# Designing a minibinder against a lipocalin-like protein

The target is a lipocalin-like domain-containing protein from unclassified Desulfobacterales.

Target sequence: MKTFKIALFLVLMTILQTGCGTMNNAPGGNVPEDIRRVFVGMWEGEYVDHEGNLLRTWMQNRSEDGTYTIVFFHHTEEGIYKSTQKGKWWIDRHRFYEIAPDVMEEPEIYRFEILSENEIRFRSIVKDYEFIDRRIQDCHDVETI

Starting binder: MEKKTAEELEAEIEAVVAEYVARDPAHRANAERIKGIAAEALRDPFMRRGFIGVLEVLLRTPGLGSNSEDYREFLKQILARLKRVR

The two are predicted to dock like this:
Amino acid sequence: MKTFKIALFLVLMTILQTGCGTMNNAPGGNVPEDIRRVFVGMWEGEYVDHEGNLLRTWMQNRSEDGTYTIVFFHHTEEGIYKSTQKGKWWIDRHRFYEIAPDVMEEPEIYRFEILSENEIRFRSIVKDYEFIDRRIQDCHDVETI
Amino acid sequence: MEKKTAEELEAEIEAVVAEYVARDPAHRANAERIKGIAAEALRDPFMRRGFIGVLEVLLRTPGLGSNSEDYREFLKQILARLKRVR
């Protein structure tokens, strides 16, 4: 009885910790780290509307810590405007999330398709909106000797 | 092609902008924005890479944006200077 109570207590404590670890590995709740790592780095892209007008071009840096900075060039009838957004990105299951709190109240949510290590297609889950990010290999213009 | 300092290239870009605005005064505001972006790009390799890409897209895609012959020549002259930074 005394020994059994001690063994039951240790088993319960073990079960509780195992349960927490098990929840971290639940199917569909995680993304493999090697998949997530593909999204890290410097990326560029553009958006052309249904009429063929170039509306935006961008460059961005997605950091491994889940932050990002994006520079947009907006193409208007009045010319080119530049804006910068900063925020957080993450992946949950098969969806990509990003939020720039200064300009968004809710995350933007995309399905994605990894076309290669250098190209990712994104499709909004709520809008008729898609684009491709292309990896910027390097800012060689400064580092090249 | 001769590389130059950011300061030398900024002075050249100022002259390019002044010539363009003289020919097309209605677009002074856009020309001044482009001058500001170019000045930043002369000193920031990340901004420079991105703005070069923007200019190349605009120049190879006829009919995008404001597409006067004077504007296209202006963009070409900006692009040429961004590629010469030391």
């Amino acid at each position: 009885m005394k020994t059994f109570k001690i063994a039951l207590f240790l088993v319960l404590m073990t079960i509780l910790q195992t349960g927490c670890g098990t929840m971290n590995n639940a199917p569909g709740g995680n993304v493999p780290e090697d998949i997530r790592r593909v999204f890290v780095g410097m990326w560029e892209g553009e958006y052309v509307d249904h009429e063929g007008n170039l509306l935006r071009t961008w460059m961005q840096n997605r950091s491994e810590d889940g932050t990002y900075t994006i520079v947009f060039f907006h193409h208007t009838e009045e010319g080119i405007y530049k804006s910068t957004q900063k925020g957080k990105w993450w992946i949950d299951r098969h969806r990509f999330y990003e939020i720039a709190p200064d300009v968004m109240e809710e995350p933007e949510i995309y399905r994605f398709e990894i076309l290669s290590e250098n190209e990712i297609r994104f499709r909004s889950i709520v809008k008729d909106y898609e684009f491709i990010d292309r990896r910027i290999q390097d800012c060689h213009d400064v580092e090249t000797i | 092609m001769e590389k130059k300092t950011a300061e030398e290239l900024e002075a050249e870009i100022e002259a390019v902008v002044a010539e363009y605005v003289a020919r097309d005064p209605a677009h002074r505001a856009n020309a001044e924005r482009i001058k500001g972006i170019a000045a930043e790009a002369l000193r920031d390799p990340f901004m420079r890479r991105g703005f070069i890409g923007v200019l190349e897209v605009l120049l190879r895609t006829p009919g995008l944006g404001s597409n006067s012959e004077d504007y296209r020549e202006f963009l070409k002259q900006i692009l040429a200077r961004l590629k010469r930074v030391r």

All structures and effects described here are a model's predictions, plausible but not verified by measurement.

## 1. I37→Q

Binding is evaluated for I37→Q, in helix 2 of the binder, which is predicted to hurt it severely. In the starting design, our first reference, I37 rests against target K82. With glutamine, the binder has no reliable placement. A polar amide may be a poor partner for the hydrocarbon stem of that lysine.

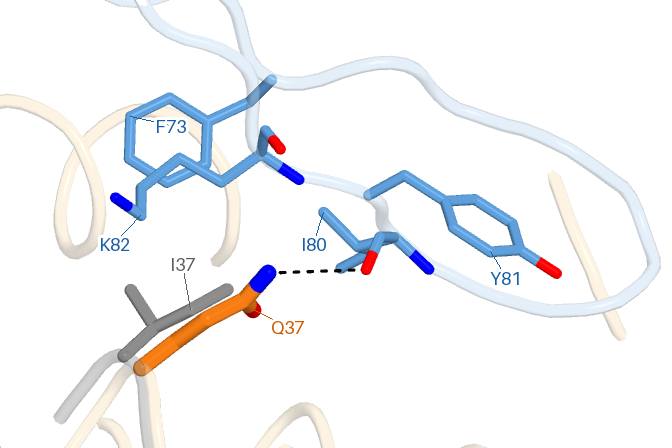
Binder mutation I37→Q, with the old side chain in gray, the new one in orange, and target F73, I80, Y81 and K82 in blue. Only one of the repeated predictions is pictured each time, with dashes for its possible hydrogen bonds; the text goes by what most predictions agree on, which may be fewer bonds.

## 2. F46→E

Consider F46→E, in helix 3, which greatly worsens predicted binding. The phenylalanine lies against target M42, M59 and Q60, whereas the glutamate variant cannot be positioned with confidence. Burying a charge against two methionines is probably too costly.

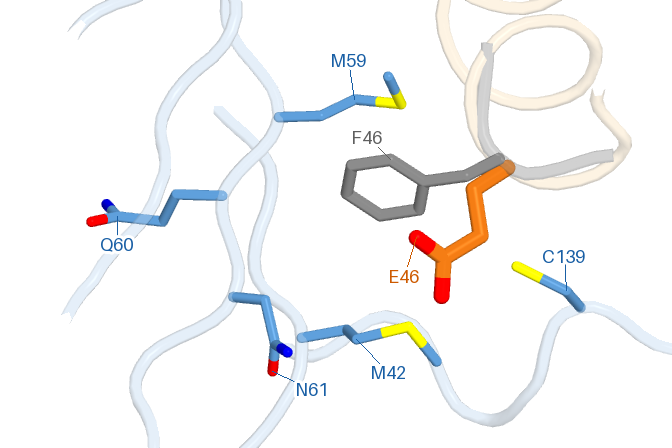
F46→E, with the variant laid onto the reference pose, near target M42, M59 and Q60.

## 3. R33→Q

For the R33→Q variant, in helix 2, the computed affinity declines steeply. Arginine hydrogen-bonds to the backbone of target E78 and I80 and leans on Y81. Glutamine keeps only the Y81 contact, which suggests that packing is not enough here.

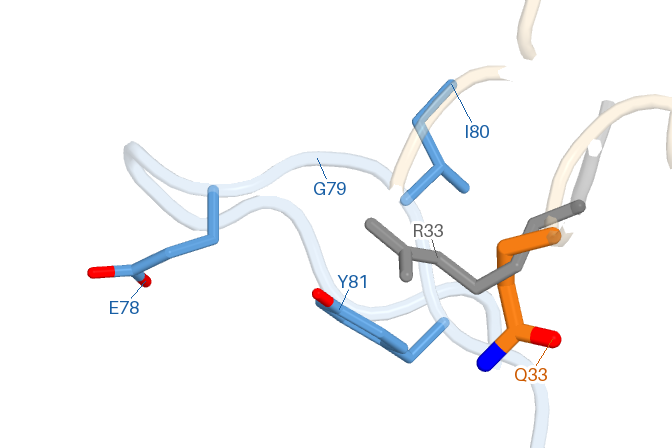
R33→Q beside target E78, G79, I80 and Y81.

## 4. R33→D

Binding is evaluated for R33→D, which is expected to weaken it greatly. Both backbone hydrogen bonds disappear, and so does the contact with target Y81. Aspartate is short and, unlike arginine, cannot donate hydrogen bonds to backbone carbonyls, which likely accounts for the loss.

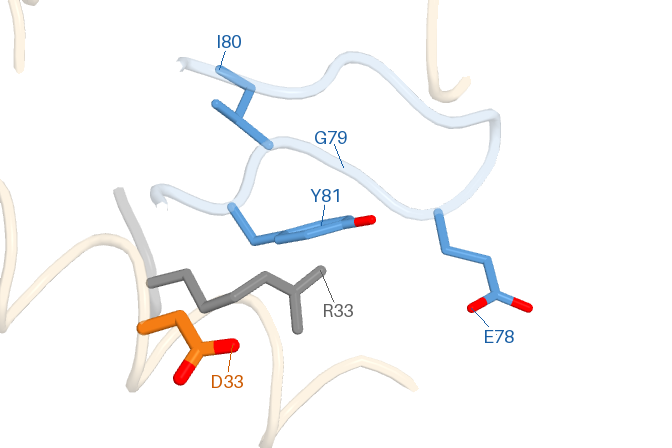
R33→D with target residues E78 through Y81.

## 5. F46→W and G53→Y

Consider F46→W with G53→Y, both in helix 3, which together improve predicted binding. The larger tryptophan keeps target M42, M59 and Q60 and also reaches V71. Where glycine has no lasting contact, tyrosine hydrogen-bonds to target E46 and R134. Either gain could matter, so the credit belongs to the pair. This variant becomes the reference.

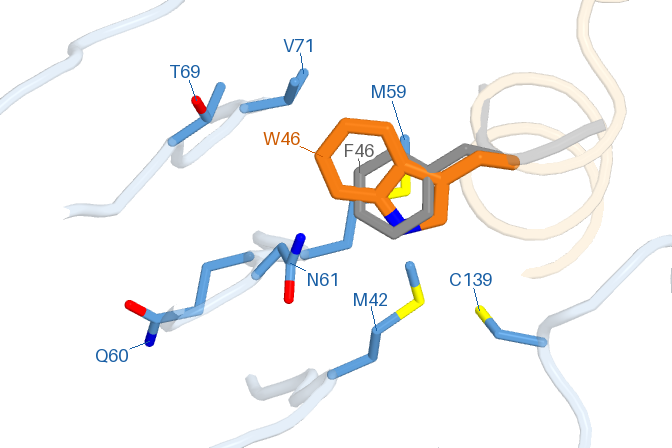
F46→W among target M42, M59, Q60 and V71.

## 6. R33→M and L64→F

For the variant with R33→M and the loop mutation L64→F, modelled affinity falls sharply. Methionine touches target Y81 but gives up the backbone bonds to E78 and I80. Phenylalanine loses the leucine's contacts with target N53 and H75. Binder Y53 picks up target T57, apparently too little to offset the combined losses.

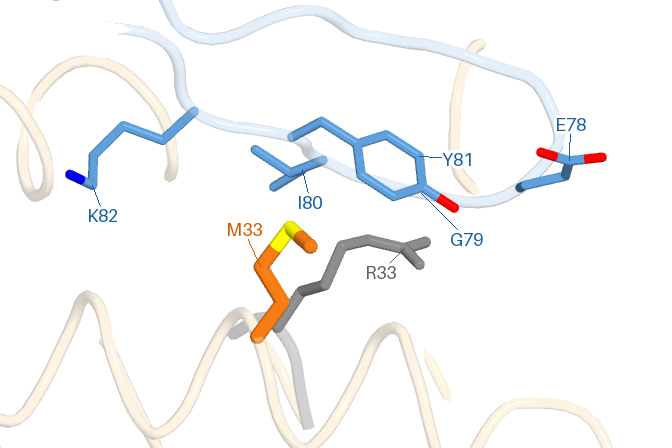
R33→M in the double mutant, near target E78, I80, Y81 and K82.

## 7. R33→M

Binding is evaluated for R33→M alone, which is predicted to hurt it badly. Again only the contact with target Y81 survives, so this mutation needs no help from L64→F to cause a large drop. Methionine mimics arginine's long stem, and what is missing seems to be the charged, hydrogen-bonding tip.

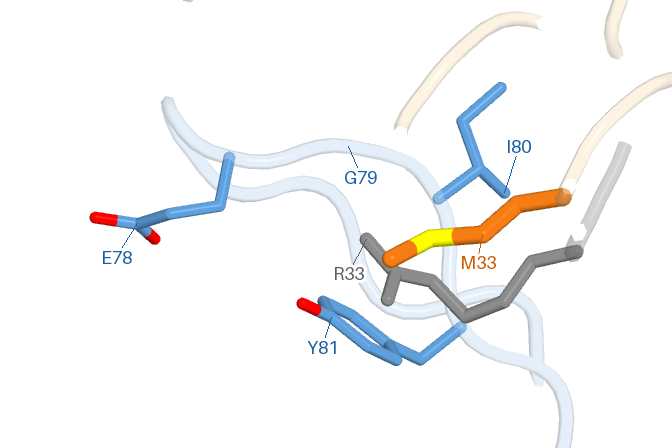
R33→M alone, beside target E78, G79, I80 and Y81.

## 8. M47→T and Y53→A

Consider M47→T with Y53→A, in helix 3, which worsen computed binding. Methionine contacts target M59, V71 and K82, but threonine reaches only K82. Alanine cannot make the tyrosine's hydrogen bonds to target E46 and R134. Several contacts appear elsewhere, evidently without compensating, and the effects of the two mutations cannot be separated.

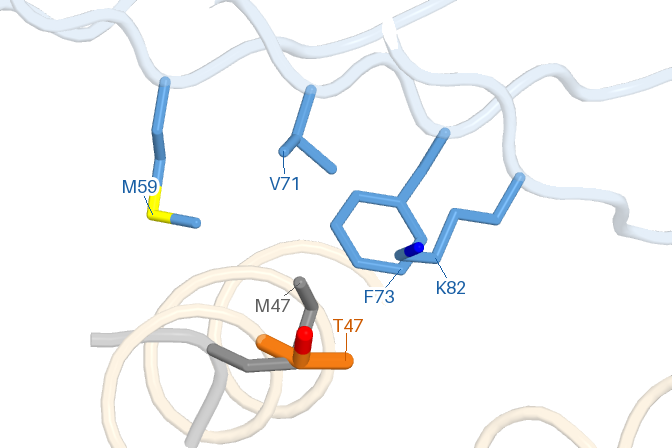
M47→T facing target M59, V71, F73 and K82.

## 9. M47→V

For the M47→V variant, predicted affinity improves. Valine gives up target M59 and V71 and keeps K82, while the binder shifts. Binder R49 now meets target M59, binder F51 meets target I80, and binder Y53 meets target T57, although binder I37 leaves target F73. A compact nonpolar residue may let the rest of helix 3 seat better. The reference now carries W46, V47 and Y53.

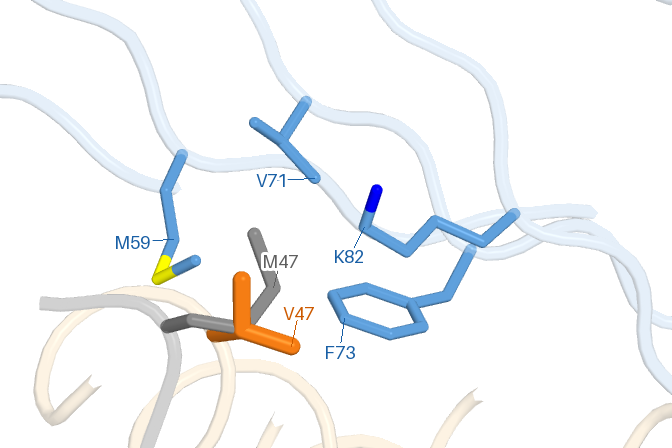
M47→V facing target M59, V71, F73 and K82.

## 10. N30→S and V47→E

Binding is evaluated for N30→S, in helix 2, together with V47→E, and the model predicts a large loss. Serine lacks the asparagine's hydrogen bond to the target I80 backbone. Binder R33 also loses its bond to that backbone, and binder Y53 its bond to target R134. Glutamate gains a salt bridge with target K82, but its charge may sit poorly beside the nonpolar residues nearby.

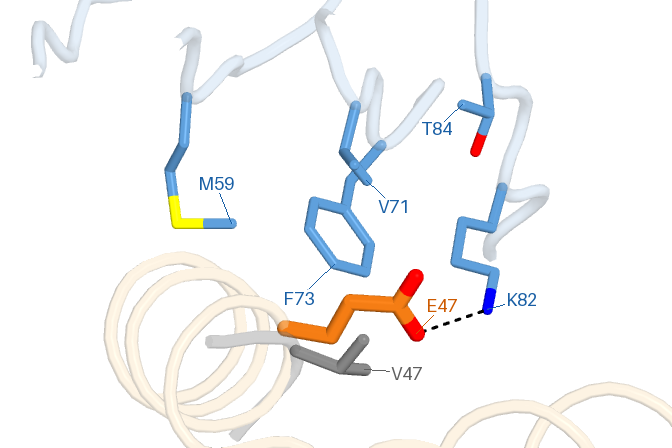
V47→E near target M59, V71, F73, K82 and T84.

## 11. V47→Y and L55→F

Consider V47→Y with L55→F, both in helix 3, which are expected to worsen binding. Tyrosine adds target M59, V71 and F73 and a hydrogen bond to K82, while either residue at binder position 55 only grazes target I80. The binder moves, gaining some contacts but losing those of its R49, F51 and V54 with target M59, I80 and T57, respectively. Extra bulk may improve local packing at its neighbors' expense.

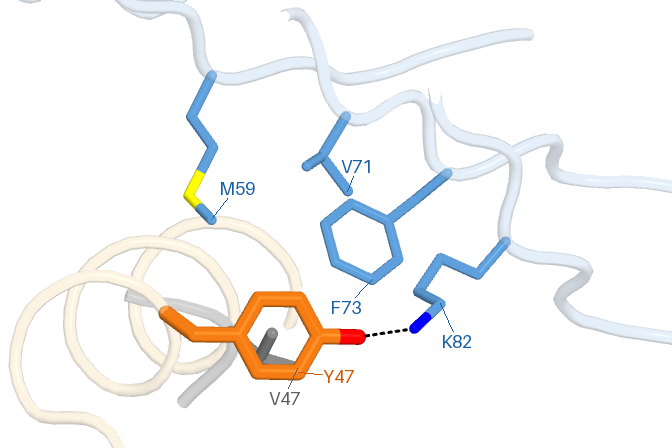
V47→Y against target M59, V71, F73 and K82.

## 12. I37→V and Y53→G

For the variant with I37→V and Y53→G, computed affinity drops far below the reference. No dependable binding mode emerges. The mutations shorten a side chain resting on target K82 and remove one that engages target E46, R134 and T57. Glycine may also destabilize the helix, but neither mutation can be singled out.

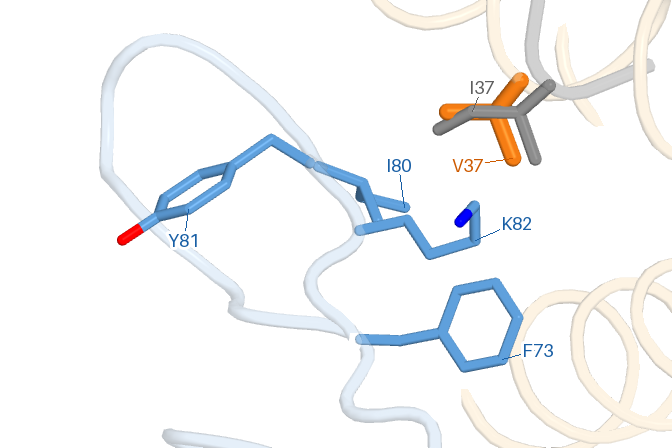
I37→V near target F73, I80, Y81 and K82.

## 13. E40→Q and R49→P

Binding is evaluated for E40→Q in helix 2 and R49→P in helix 3, which together are predicted to hurt it greatly. Glutamine reduces a salt bridge with target K82 to a hydrogen bond. Proline loses the arginine's salt bridges with target E44 and D141 and hardly reaches M59. The binder also shifts, possibly because proline distorts the helix.

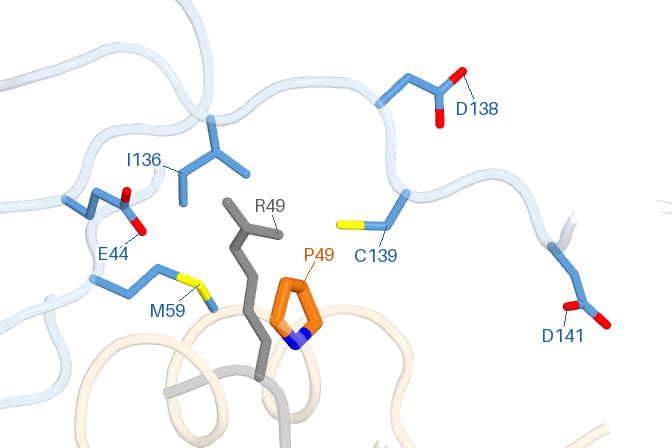
R49→P near target E44, M59, I136 and D141.

## 14. N30→E and R49→S

Consider N30→E with R49→S, which make modelled binding much worse. Glutamate lies against target E78 and G79 without the hydrogen bond to I80. Serine forms no salt bridges and merely brushes target M59. Binder I34, W46 and V54 each lose a contact too, though W46 gains others, so the cost may be spread across the interface.

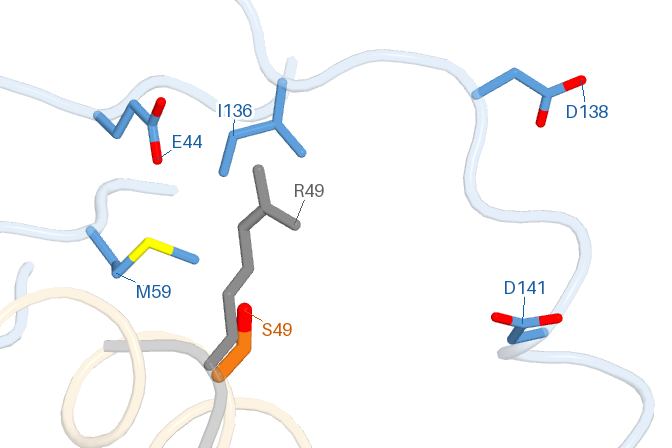
R49→S near target E44, M59, I136 and D141.

## 15. R49→K

For the R49→K variant, the expected affinity declines. Lysine lies along target M59 and I136 but does not reproduce the salt bridges with E44 and D141. Positive charge alone is apparently insufficient, and it may be a liability when left unpaired against nonpolar residues.

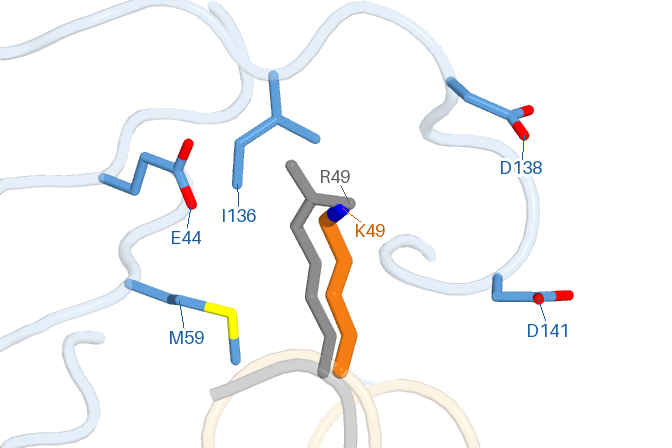
R49→K with target E44, M59, I136 and D141.

## 16. N30→S

Binding is evaluated for N30→S alone, which is predicted to neither help nor hurt. Binder positions 30 and 33 both lose their hydrogen bonds to target I80, while binder I37 gains target F73, I80 and Y81, perhaps in compensation. The reference is unchanged. The large loss in variant 10 therefore points to V47→E, alone or in combination with the serine.

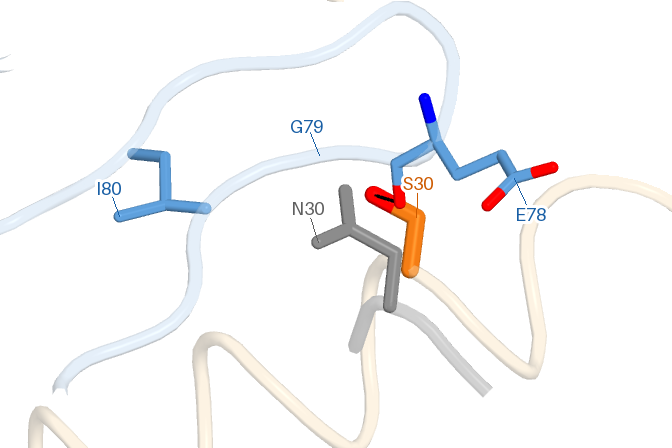
N30→S beside target E78, G79 and I80.

## 17. E40→P

Consider E40→P, which worsens predicted binding. The salt bridge with target K82 vanishes, and proline finds no stable partner. The binder repositions, and its I37 and V47 also leave K82. Both the missing charge and strain in helix 2 could contribute.

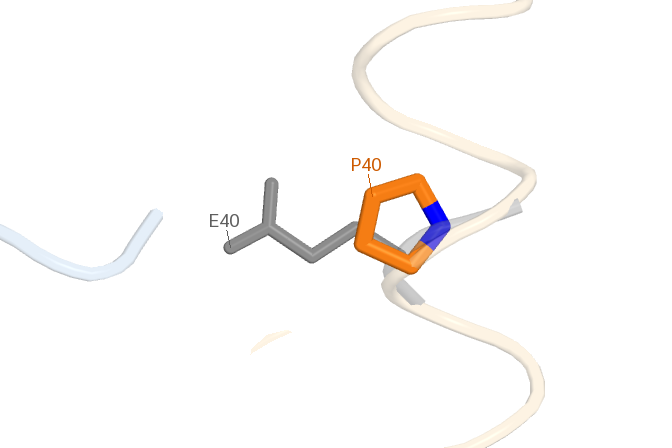
E40→P, with the old binder laid onto the new pose and no target residue close enough to draw.

## 18. V54→S

For the V54→S variant, in helix 3, modelled affinity improves. Serine preserves the valine's packing with target T57 and F73 and adds hydrogen bonds to T57 and H75. A small hydroxyl seems to suit these polar neighbors, with which valine's side chain cannot bond. This variant becomes the reference.

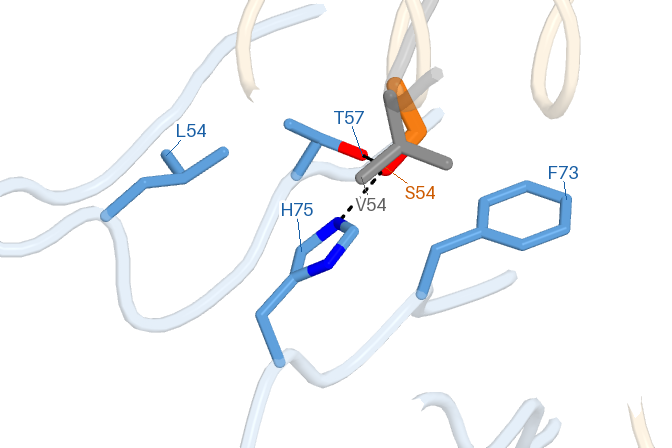
V54→S among target L54, T57, F73 and H75.

## 19. R49→L

Binding is evaluated for R49→L, which is predicted to leave it about the same. Leucine loses the salt bridge with target E44 but keeps M59 and I136, and binder W46 gains target Q60, N61 and V71. The salt bridge thus looks dispensable in this background. Lysine makes the same contacts yet fares worse against its own reference, perhaps because it brings an unpaired charge. The reference keeps R49.

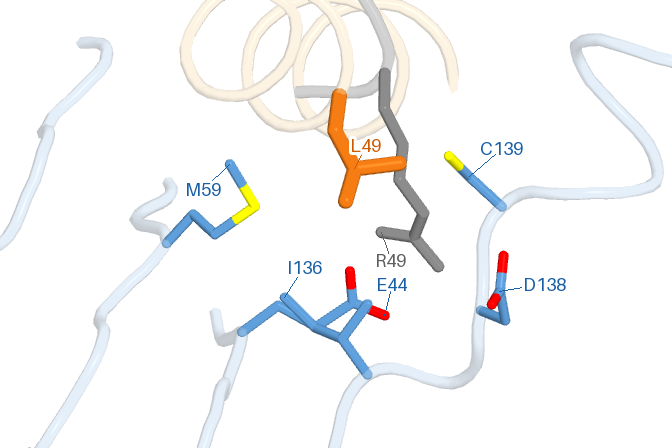
R49→L near target E44, M59 and I136.

## The resulting design

The best design is variant 18, which carries F46→W, M47→V, G53→Y and V54→S. It is predicted to bind far better than the starting design, and its interface is modelled with confidence.

Final sequence: MEKKTAEELEAEIEAVVAEYVARDPAHRANAERIKGIAAEALRDPWVRRGFIYSLEVLLRTPGLGSNSEDYREFLKQILARLKRVR

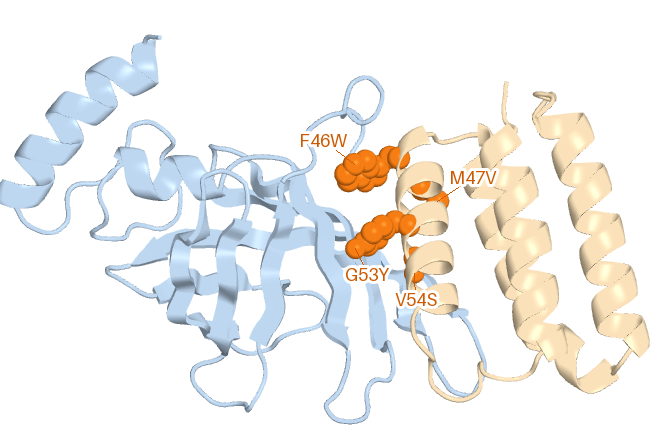
The whole final complex, with the target in pale blue, the binder in pale orange, and the side chains that differ from the start as orange spheres.

## What this target wants from a binder

On binder helix 2, the predictions favor arginine at 33, which donates hydrogen bonds to the target backbone at E78 and I80. Glutamine, aspartate and methionine all carry large penalties there, although the bond to I80 alone can be spared. Isoleucine at 37 and glutamate at 40 are the preferred partners for target K82, supplying nonpolar packing and an opposite charge. Position 30 accepts asparagine or serine.

On helix 3, they favor a large aromatic at 46 against target M42 and M59, a compact valine at 47, and a serine at 54 that bonds to target T57 and H75. Tyrosine at 53 reaches target E46 and R134, though its benefit is seen only jointly with W46. Position 49 takes either a salt-bridging arginine or a nonpolar leucine, both covering target M59 and I136.

The predictions argue against glutamine at 37, lysine at 49, negative charge at 46 and probably at 47, and proline in the interface helices. They also caution against judging a residue by its own contacts: at 47, valine touches less of the target than methionine does, yet gives better computed binding.